Student: The target is a short chain dehydrogenase-like domain-containing protein from Sphingomonadales. Its site mixes oily side chains with glutamines, arginines and exposed backbone. How can a 90-residue minibinder cover the greasy parts while satisfying the polar ones?

Target sequence: MTILRVEGLPEGALDAAAAFHTIWLPRALAQLPPRSGEGDHAQHGGGESPSRESPPPAAAPPPPPRAGEDLVIVFPPATHEHRGWRLAAVQNLARVAAPLRVNGIAANDETAIARTLAFLQDAPGVTGQVLEVGPR

Starting binder: GIKVEIKKYEIDPYNLKVKVKTDEGEEYELNGRIDYDYDYENDPEYEKSIAKDLRKLLEFLVPDVSPKSLDNFEEIILKILKKYRKKLKQ

The predicted pose of the binder on its target:
């Protein structure tokens, strides 16, 4: 699980959203592996392909996991007006990163962050969620 | 414990979004990953795993949620996922 800690955002929701998308979104995207959309040809034509070996005889195996790690964005605590833009940003990143997950944590307590990271590790079906957590 | 009801949901091939309301009036949005690949079409354990994870999320968001509400929530989510999978087969 890769962690990106966001800091230094302006107080106003519009300015914070703009700064996140200008400064932090490129950093978040850089933590994700390149999308393999640069060519089915490179994936399909390279080396030995699955179709050269017999298809699975009983049941199709699950597709291999995408290379890379799930991303968690840690935001500082913020007032209610920031919830919308933070959620949208995390959800848009989650769509781009699929099948890797992207989630957010809004917290400043390291024990609460660690507990929330452990939860996300144990709940692989959760993506596109921003979790606001306090101490304890 | 706190009682929770599903108010509405939205589902597409990538996501299940569920809005819930507690008996104390609080509302939460739960977001689950759905990846209906053709290879998983007949895997009943996939829907169960997603429903279990969203149950865990509900318990995380509402620590005092009643076990009965958790059980009911999980069952409803599983029904939603199975119904959606049947629509995709048609």
């Amino acid at each position: 699980m890769t962690i990106l800690r966001v800091e230094g955002l302006p107080e106003g929701a519009l300015d914070a959203a703009a700064a996140f998308h200008t400064i932090w979104l490129p950093r978040a995207l850089a933590q994700l592996p390149p999308r393999s959309g640069e060519g089915d040809h490179a994936q399909h034509g390279g080396g030995e392909s699955p179709s050269r070996e017999s298809p699975p005889p009983a049941a199709a195996p699950p597709p291999p996991p995408r290379a890379g790690e799930d991303l968690v964005i840690v935001f500082p605590p913020a007032t209610h007006e920031h919830r919308g833009w933070r959620l949208a940003a995390v959800q848009n990143l989650a769509r781009v990163a699929a099948p890797l997950r992207v989630n957010g944590i809004a917290a400043n307590d390291e024990t609460a962050i660690a507990r929330t990271l452990a939860f996300l590790q144990d709940a692989p079906g959760v993506t596109g969620q921003v979790l606001e957590v306090g101490p304890r | 414990g706190i009682k929770v009801e599903i108010k509405k949901y939205e589902i597409d091939p990538y996501n299940l979004k569920v809005k819930v309301k507690t008996d104390e009036g609080e509302e939460y949005e739960l977001n689950g990953r759905i990846d209906y690949d053709y290879d998983y079409e007949n895997d009943p354990e996939y829907e169960k795993s997603i429903a279990k994870d969203l149950r865990k999320l509900l318990e995380f968001l509402v620590p005092d949620v009643s076990p009965k509400s958790l059980d009911n929530f999980e069952e409803i989510i599983l029904k939603i996922l199975k119904k959606y999978r049947k629509k995709l087969k048609q």

Tutor: The starting design lays a strand along the target's Gly125 to Gln129 and rests a helix against its Phe119. Every structure and outcome here comes from computation, with no experimental confirmation.

Student: The binder's Glu29 hydrogen-bonds to target Gln91, and its Phe60 lies against target Thr116, Phe119, Leu131 and Val133. Is Glu29→Asp/Phe60→Leu a weaker or stronger partner?

Tutor: Weaker, the prediction suggests, so the starting design stays. Asp29 loses the Gln91 bond, and Leu60 keeps only Phe119 and Leu131. Both probably lack reach, though their effects cannot be separated.

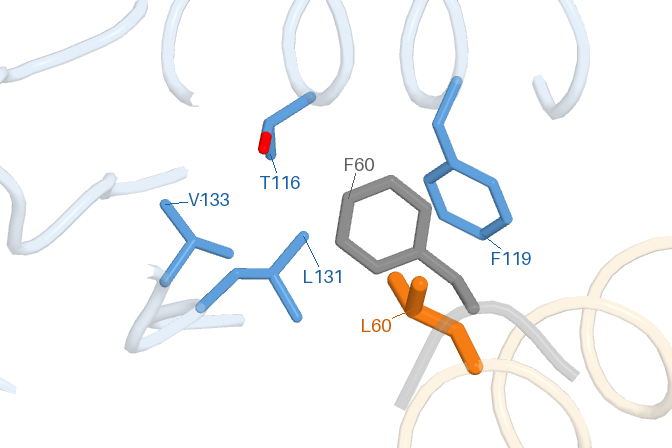
Phe60→Leu beside Thr116, Phe119, Leu131 and Val133, with the old side chain gray, the new one orange and target residues blue. Only one of the repeated predictions is pictured each time, with dashes for its possible hydrogen bonds; a bond that most other predictions lack is treated as absent in the text.

Student: Binder Lys8 has no steady contact, while Arg33 meets target Pro99, Gly125 and Thr127, bonding to the backbone of the first two. Does Lys8→Ser/Arg33→Lys improve binding?

Tutor: Yes, predicted binding goes up, and this becomes the current lead. Lys33 keeps those contacts and adds target Arg101, while Ser8 makes no steady contact. The slimmer lysine may fit better, but neither substitution is tested alone.

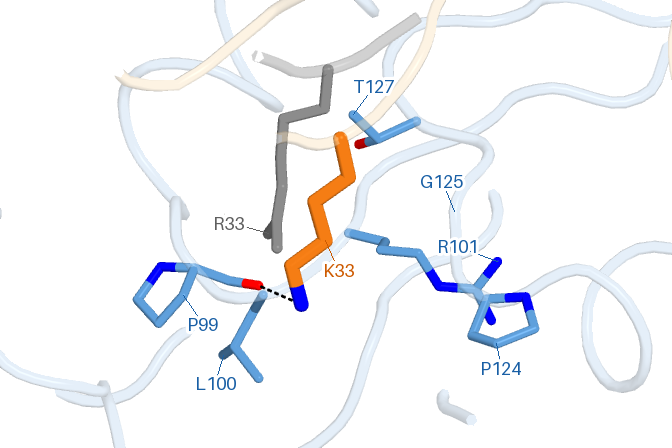
Arg33→Lys among target Pro99, Arg101, Gly125 and Thr127.

Student: With Lys33 now against target Arg101, is Lys33→Glu a help, a hindrance or neither?

Tutor: A major hindrance in the model. Glu33 loses target Pro99 and Arg101, and neighboring contacts loosen. Despite the nearby positive charge, this position seems to need a long hydrogen-bond donor for Pro99's backbone oxygen, which glutamate cannot supply.

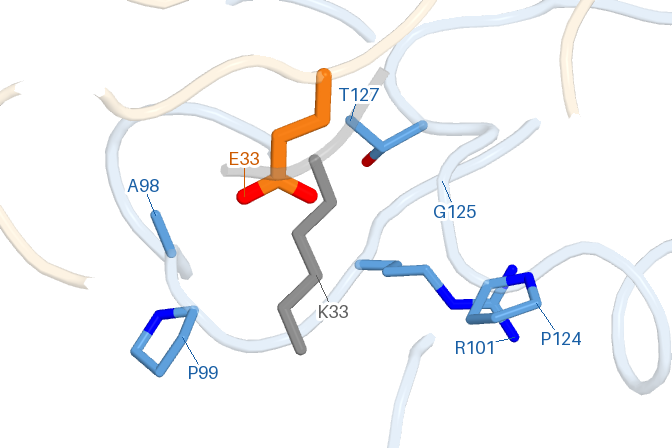
Lys33→Glu near target Pro99, Arg101, Gly125 and Thr127.

Student: Asp37, in a binder loop, has no steady target contact. How does binding shift, if at all, with Asp37→Arg?

Tutor: It is predicted to shift downward. Arg37 only grazes target Ala98, which does not explain the loss.

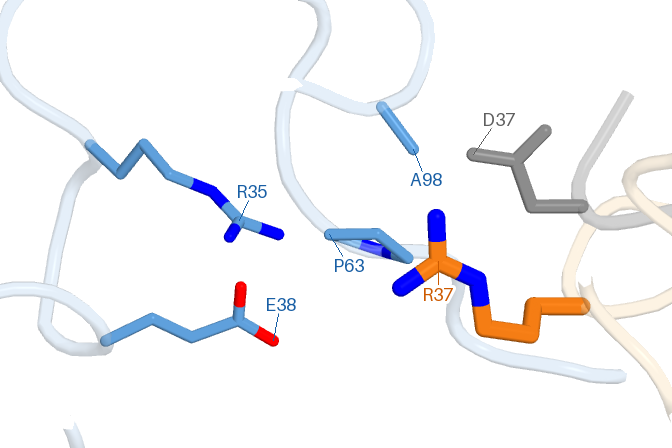
Asp37→Arg near target Pro63 and Ala98, with the old binder laid onto the new pose.

Student: Leu30, on the binder's third strand, just brushes target Gln129. What would you expect from Leu30→Gln?

Tutor: Probably much weaker binding. Gln30 still brushes Gln129, but binder Lys17 loses its bond to target Gln91, and Asn31 its backbone pairing with target Thr127. Leucine may support the binder's own core, holding the strand in place.

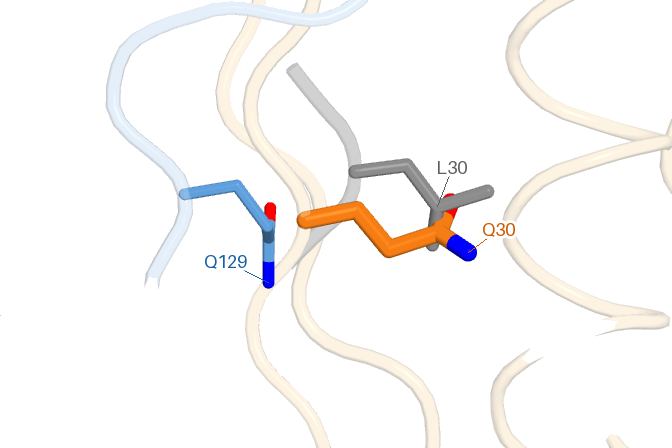
Leu30→Gln beside target Gln129.

Student: In the current lead, Lys17 bonds to target Gln91 and Phe60 covers target Phe119, Leu131 and Val133. Is Lys17→Leu/Phe60→Tyr weaker or stronger?

Tutor: Far weaker, by the prediction. Tyr60 bonds to target Thr116 but leaves Val133. Leu17 cannot hydrogen-bond through its side chain, and binder Asn31 loses bonds to target Gln91 and Gln129. That frayed polar network may be the cost.

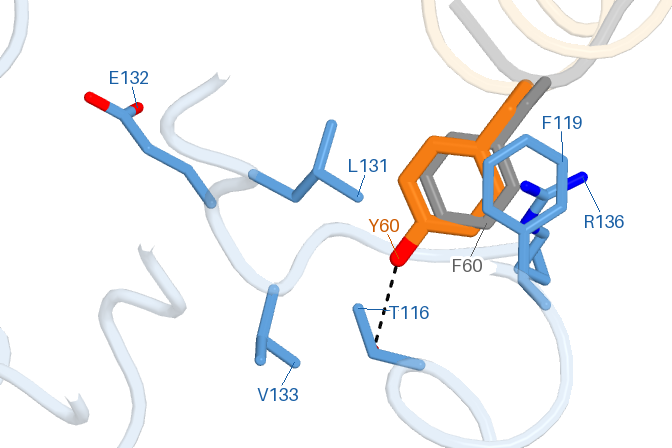
Phe60→Tyr among target Thr116, Phe119, Leu131 and Val133.

Student: Leu57, on the binder's helix, nestles against target Phe119, Val126 and Gln129. Does Leu57→Ala bind better?

Tutor: No, it is predicted to bind much worse. Alanine hardly reaches Phe119 and Val126, and binder Asn31 loses a bond to Gln129. Leucine's bulk apparently fills a hydrophobic hollow and may steady the glutamine beside it.

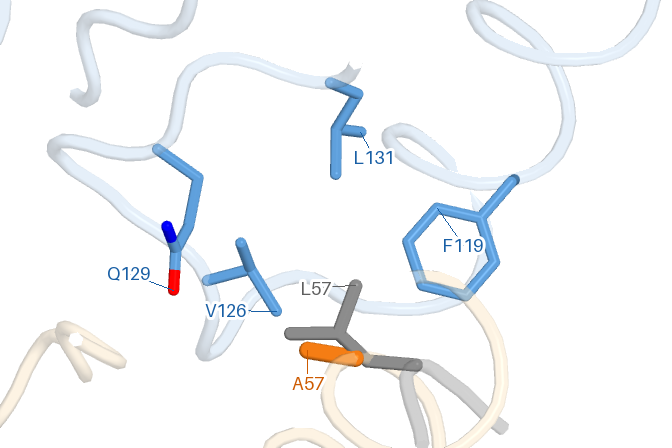
Leu57→Ala facing target Phe119, Val126, Gln129 and Leu131.

Student: Binder Glu29 bonds to target Gln91 and, through its backbone, to Gln129. What is your verdict on Glu29→Ala?

Tutor: A hindrance, as modelled. The backbone bond survives, but the Gln91 bond goes, as it does with aspartate. Binder Lys17 also sits near the like charge of target Arg95. Glutamate may both reach Gln91 and help position that lysine.

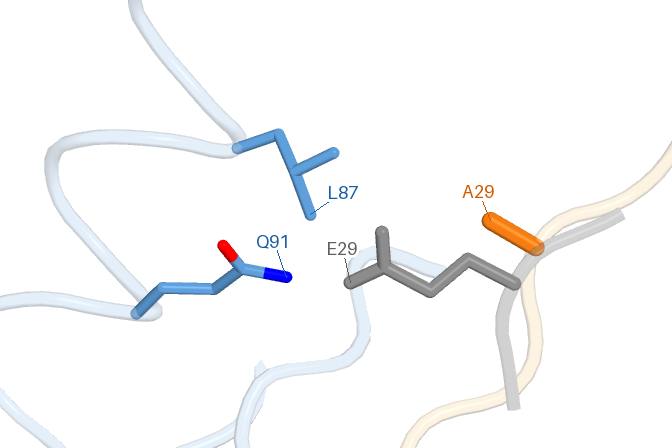
Glu29→Ala near target Leu87 and Gln91.

Student: Binder Asn31 bonds to target Gln91, Gln129 and the backbone of Thr127 and Gly128. Lys56 touches target Phe119 and forms a salt bridge with Asp122. How does binding shift with Asn31→Leu/Lys56→Pro?

Tutor: Sharply downward in the prediction, with no reliable pose to inspect. Leucine lacks asparagine's bonding groups and proline tends to break helices, so either could be responsible.

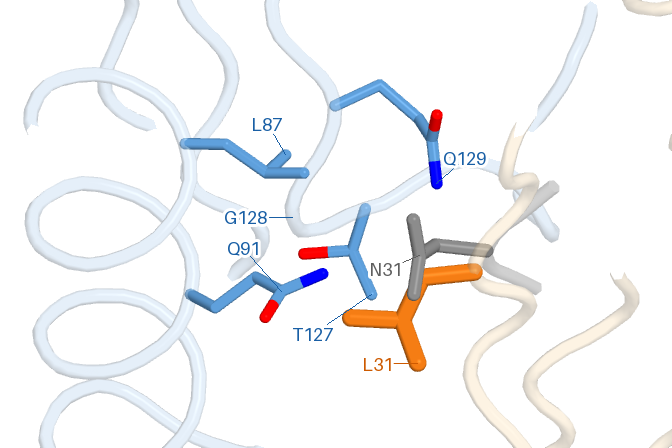
Asn31→Leu near target Gln91, Thr127, Gly128 and Gln129.

Student: Tyr14, in a binder loop, lightly touches target Arg95. What should Tyr14→Phe do?

Tutor: Probably nothing, and the current lead stands. Phe14 skims target Arg95 and Ala98, so the hydroxyl seems dispensable.

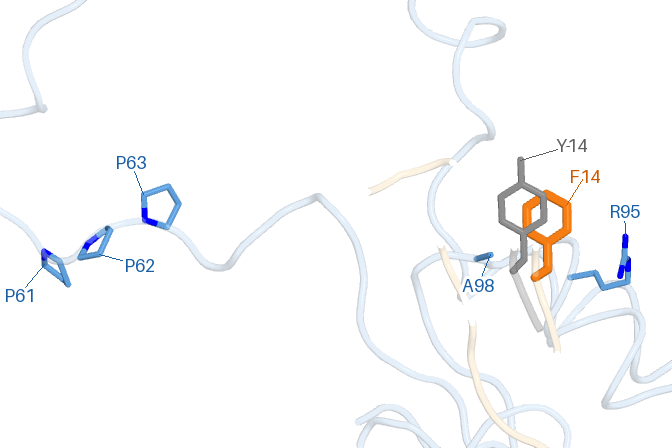
Tyr14→Phe near target Pro63, Arg95 and Ala98.

Student: Take Asn31, with its web of hydrogen bonds, and Phe60, on the target's hydrophobic patch. Is Asn31→Trp/Phe60→Asp weaker or stronger?

Tutor: Much weaker, the model indicates. Trp31 lies against target Gln91, Thr127 and Gly128 but keeps only the backbone bond to Thr127. Asp60 scarcely meets the patch, and binder Leu57 leaves target Phe119. Lost bonds and a charge facing an oily surface could both contribute.

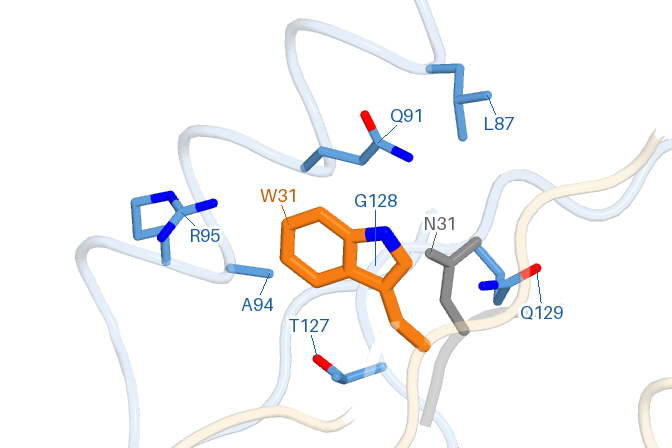
Asn31→Trp among target Gln91, Arg95, Thr127, Gly128 and Gln129.

Student: Back at Tyr14 and its light touch on target Arg95, does Tyr14→Arg improve binding?

Tutor: No, predicted binding stays about the same. Arg14 has no steady contact, and binder Lys17 loses its bond to target Gln91 without evident cost. Position 14 appears tolerant.

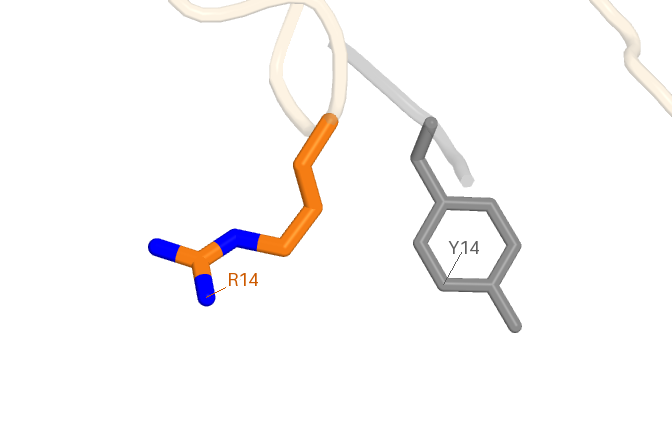
Tyr14→Arg, with the old binder laid onto the new pose and no target residue close enough to draw.

Student: Binder Leu30 grazes target Gln129, and Asn31 bonds to both target glutamines. Is Leu30→Asn/Asn31→Glu a help or a hindrance?

Tutor: A severe hindrance, computationally. Asn30 still grazes Gln129, while Glu31 keeps only its backbone pairing with target Thr127. Asparagine's side chain both donates and accepts hydrogen bonds, whereas glutamate's only accepts. Yet a polar residue at 30 is already costly alone, so the blame is uncertain.

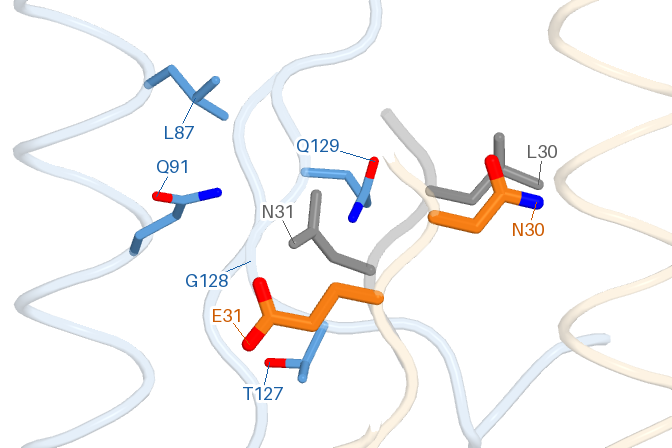
Leu30→Asn/Asn31→Glu near target Gln91, Thr127, Gly128 and Gln129.

Student: Binder Gly32 just meets target Gly125 and Thr127, and Tyr40 has no steady contact. Which way does Gly32→Val/Tyr40→Lys shift binding?

Tutor: Steeply downward, as predicted. Val32 presses on target Gly125 and Val126, and Lys40 stays clear. The binder loses Asp12's salt bridge to target Arg95 and the bonds from Glu29 and Asn31 to Gln91. Valine may wedge the strands apart, though losing Tyr40 could also disturb the fold.

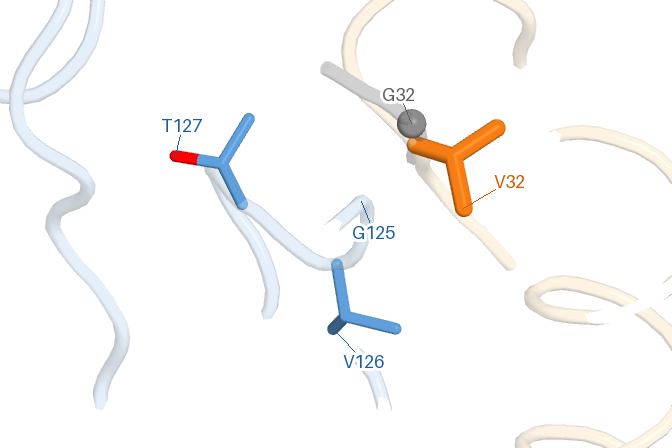
Gly32→Val against target Gly125, Val126 and Thr127.

Student: Binder Asp53 touches target Ala123 and bonds to Gly125's backbone, while Asn31 links Gln91 and Gln129. What do you expect of Asn31→Arg/Asp53→Asn?

Tutor: Probably a large weakening. The pose moves, and Asn53 loses the Gly125 bond. Arg31 bonds to Gln91 but approaches the positive target Arg95, while binder Lys17 and Glu29 release Gln91. Crowding and repulsion are plausible, but either substitution may contribute.

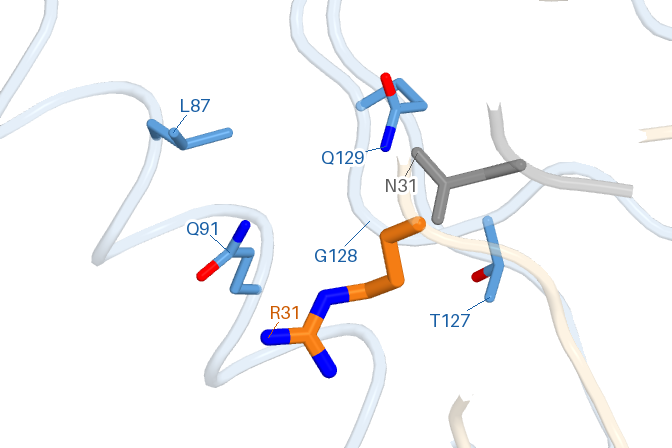
Asn31→Arg near target Leu87, Gln91, Thr127 and Gln129.

Student: Asn15, on the binder's second strand, makes glancing contact with target Arg95 and Thr127. Is Asn15→Leu weaker or stronger?

Tutor: Stronger, according to the prediction, and it becomes the current lead, retaining Ser8 and Lys33. Leu15 settles against target Gln91, Arg95 and Thr127. These polar residues have carbon-rich stretches that leucine likely covers well.

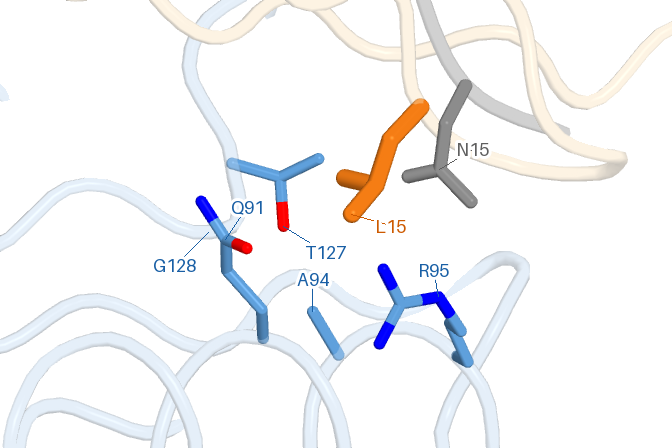
Asn15→Leu among target Gln91, Ala94, Arg95 and Thr127.

Student: Binder Lys17 now bonds to target Gln91 close to Arg95, and Phe60 still covers the hydrophobic patch. Does Lys17→Glu/Phe60→Tyr bind better?

Tutor: No, modelled binding is about level, so the current lead stays. Glu17 keeps the Gln91 bond and adds a salt bridge to Arg95. Tyr60 again trades target Val133 for Thr116, and binder Asp35 and Tyr38 leave target Pro99. Gains and losses may cancel. Tyrosine's tolerance here points toward Leu17 in the earlier pairing's loss, although the backgrounds differ.

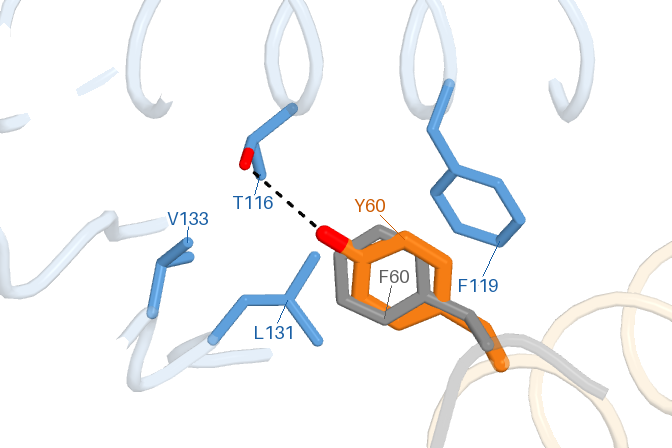
Phe60→Tyr beside target Thr116, Phe119, Leu131 and Val133.

Student: Binder Asp12 forms a salt bridge with target Arg95. Does Asp12→Glu help or hinder?

Tutor: Neither, really, in the model. Glu12 keeps the bridge, though binder Tyr38 leaves target Pro99. Either length of acid seems to serve.

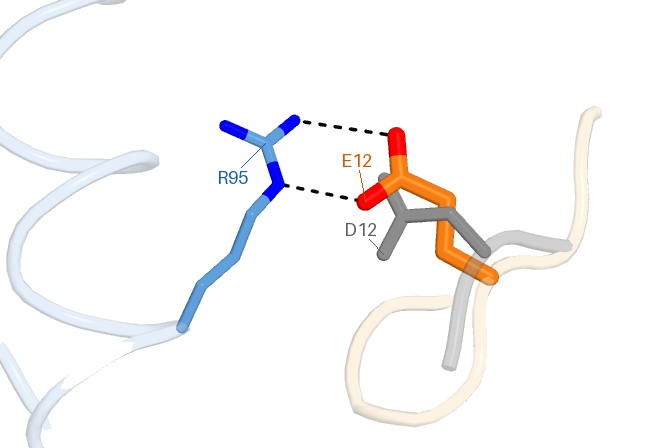
Asp12→Glu beside target Arg95.

Student: Binder Glu29 bonds to target Gln91 and Gln129, and Leu30 brushes Gln129. How does binding shift with Glu29→Leu/Leu30→Lys?

Tutor: Far downward in the prediction, leaving no trustworthy pose. The pair removes a partner for Gln91 and puts a charge where the binder's core probably needs a hydrophobic residue.

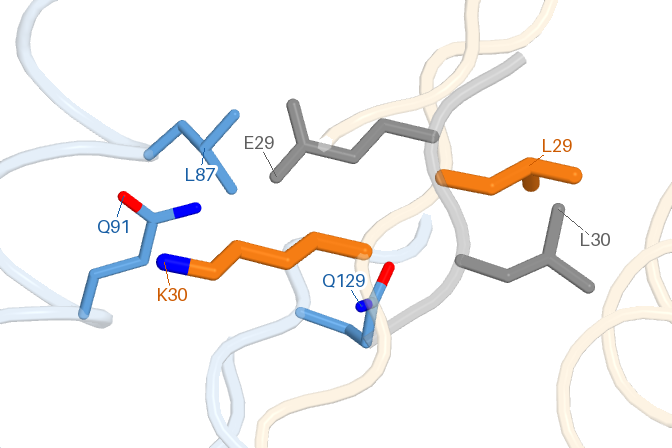
Glu29→Leu/Leu30→Lys near target Leu87, Gln91 and Gln129.

Student: Which design is best overall?

Tutor: The one carrying Lys8→Ser/Asn15→Leu/Arg33→Lys. It is predicted to bind far better than the start, with a confidently modelled interface.

Final binder: GIKVEIKSYEIDPYLLKVKVKTDEGEEYELNGKIDYDYDYENDPEYEKSIAKDLRKLLEFLVPDVSPKSLDNFEEIILKILKKYRKKLKQ

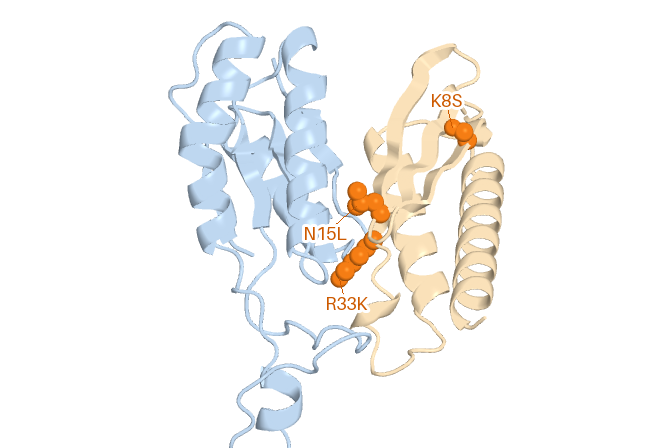
The final complex, with the target pale blue, the binder pale orange and side chains that differ from the start as orange spheres.

Student: So what does this target want from a binder?

Tutor: The predictions favor a strand paired with the target's Gly125 to Gln129, flanked by hydrophobic packing. On the binder, they favor leucine at 57 and an aromatic ring at 60 over target Phe119, and leucine at 15 against target Gln91, Arg95 and Thr127. Polar contacts suit glutamate at 29, a long donor such as lysine at 33, a hydrogen-bonding side chain at 17 and either acid at 12. Asn31, Gly32, Asp53 and Lys56 look worth keeping, though each is only changed alongside another residue. Position 14 is forgiving.

The predictions argue against shortening 29 or 57, or placing a polar residue at 30, glutamate at 33 or arginine at 37.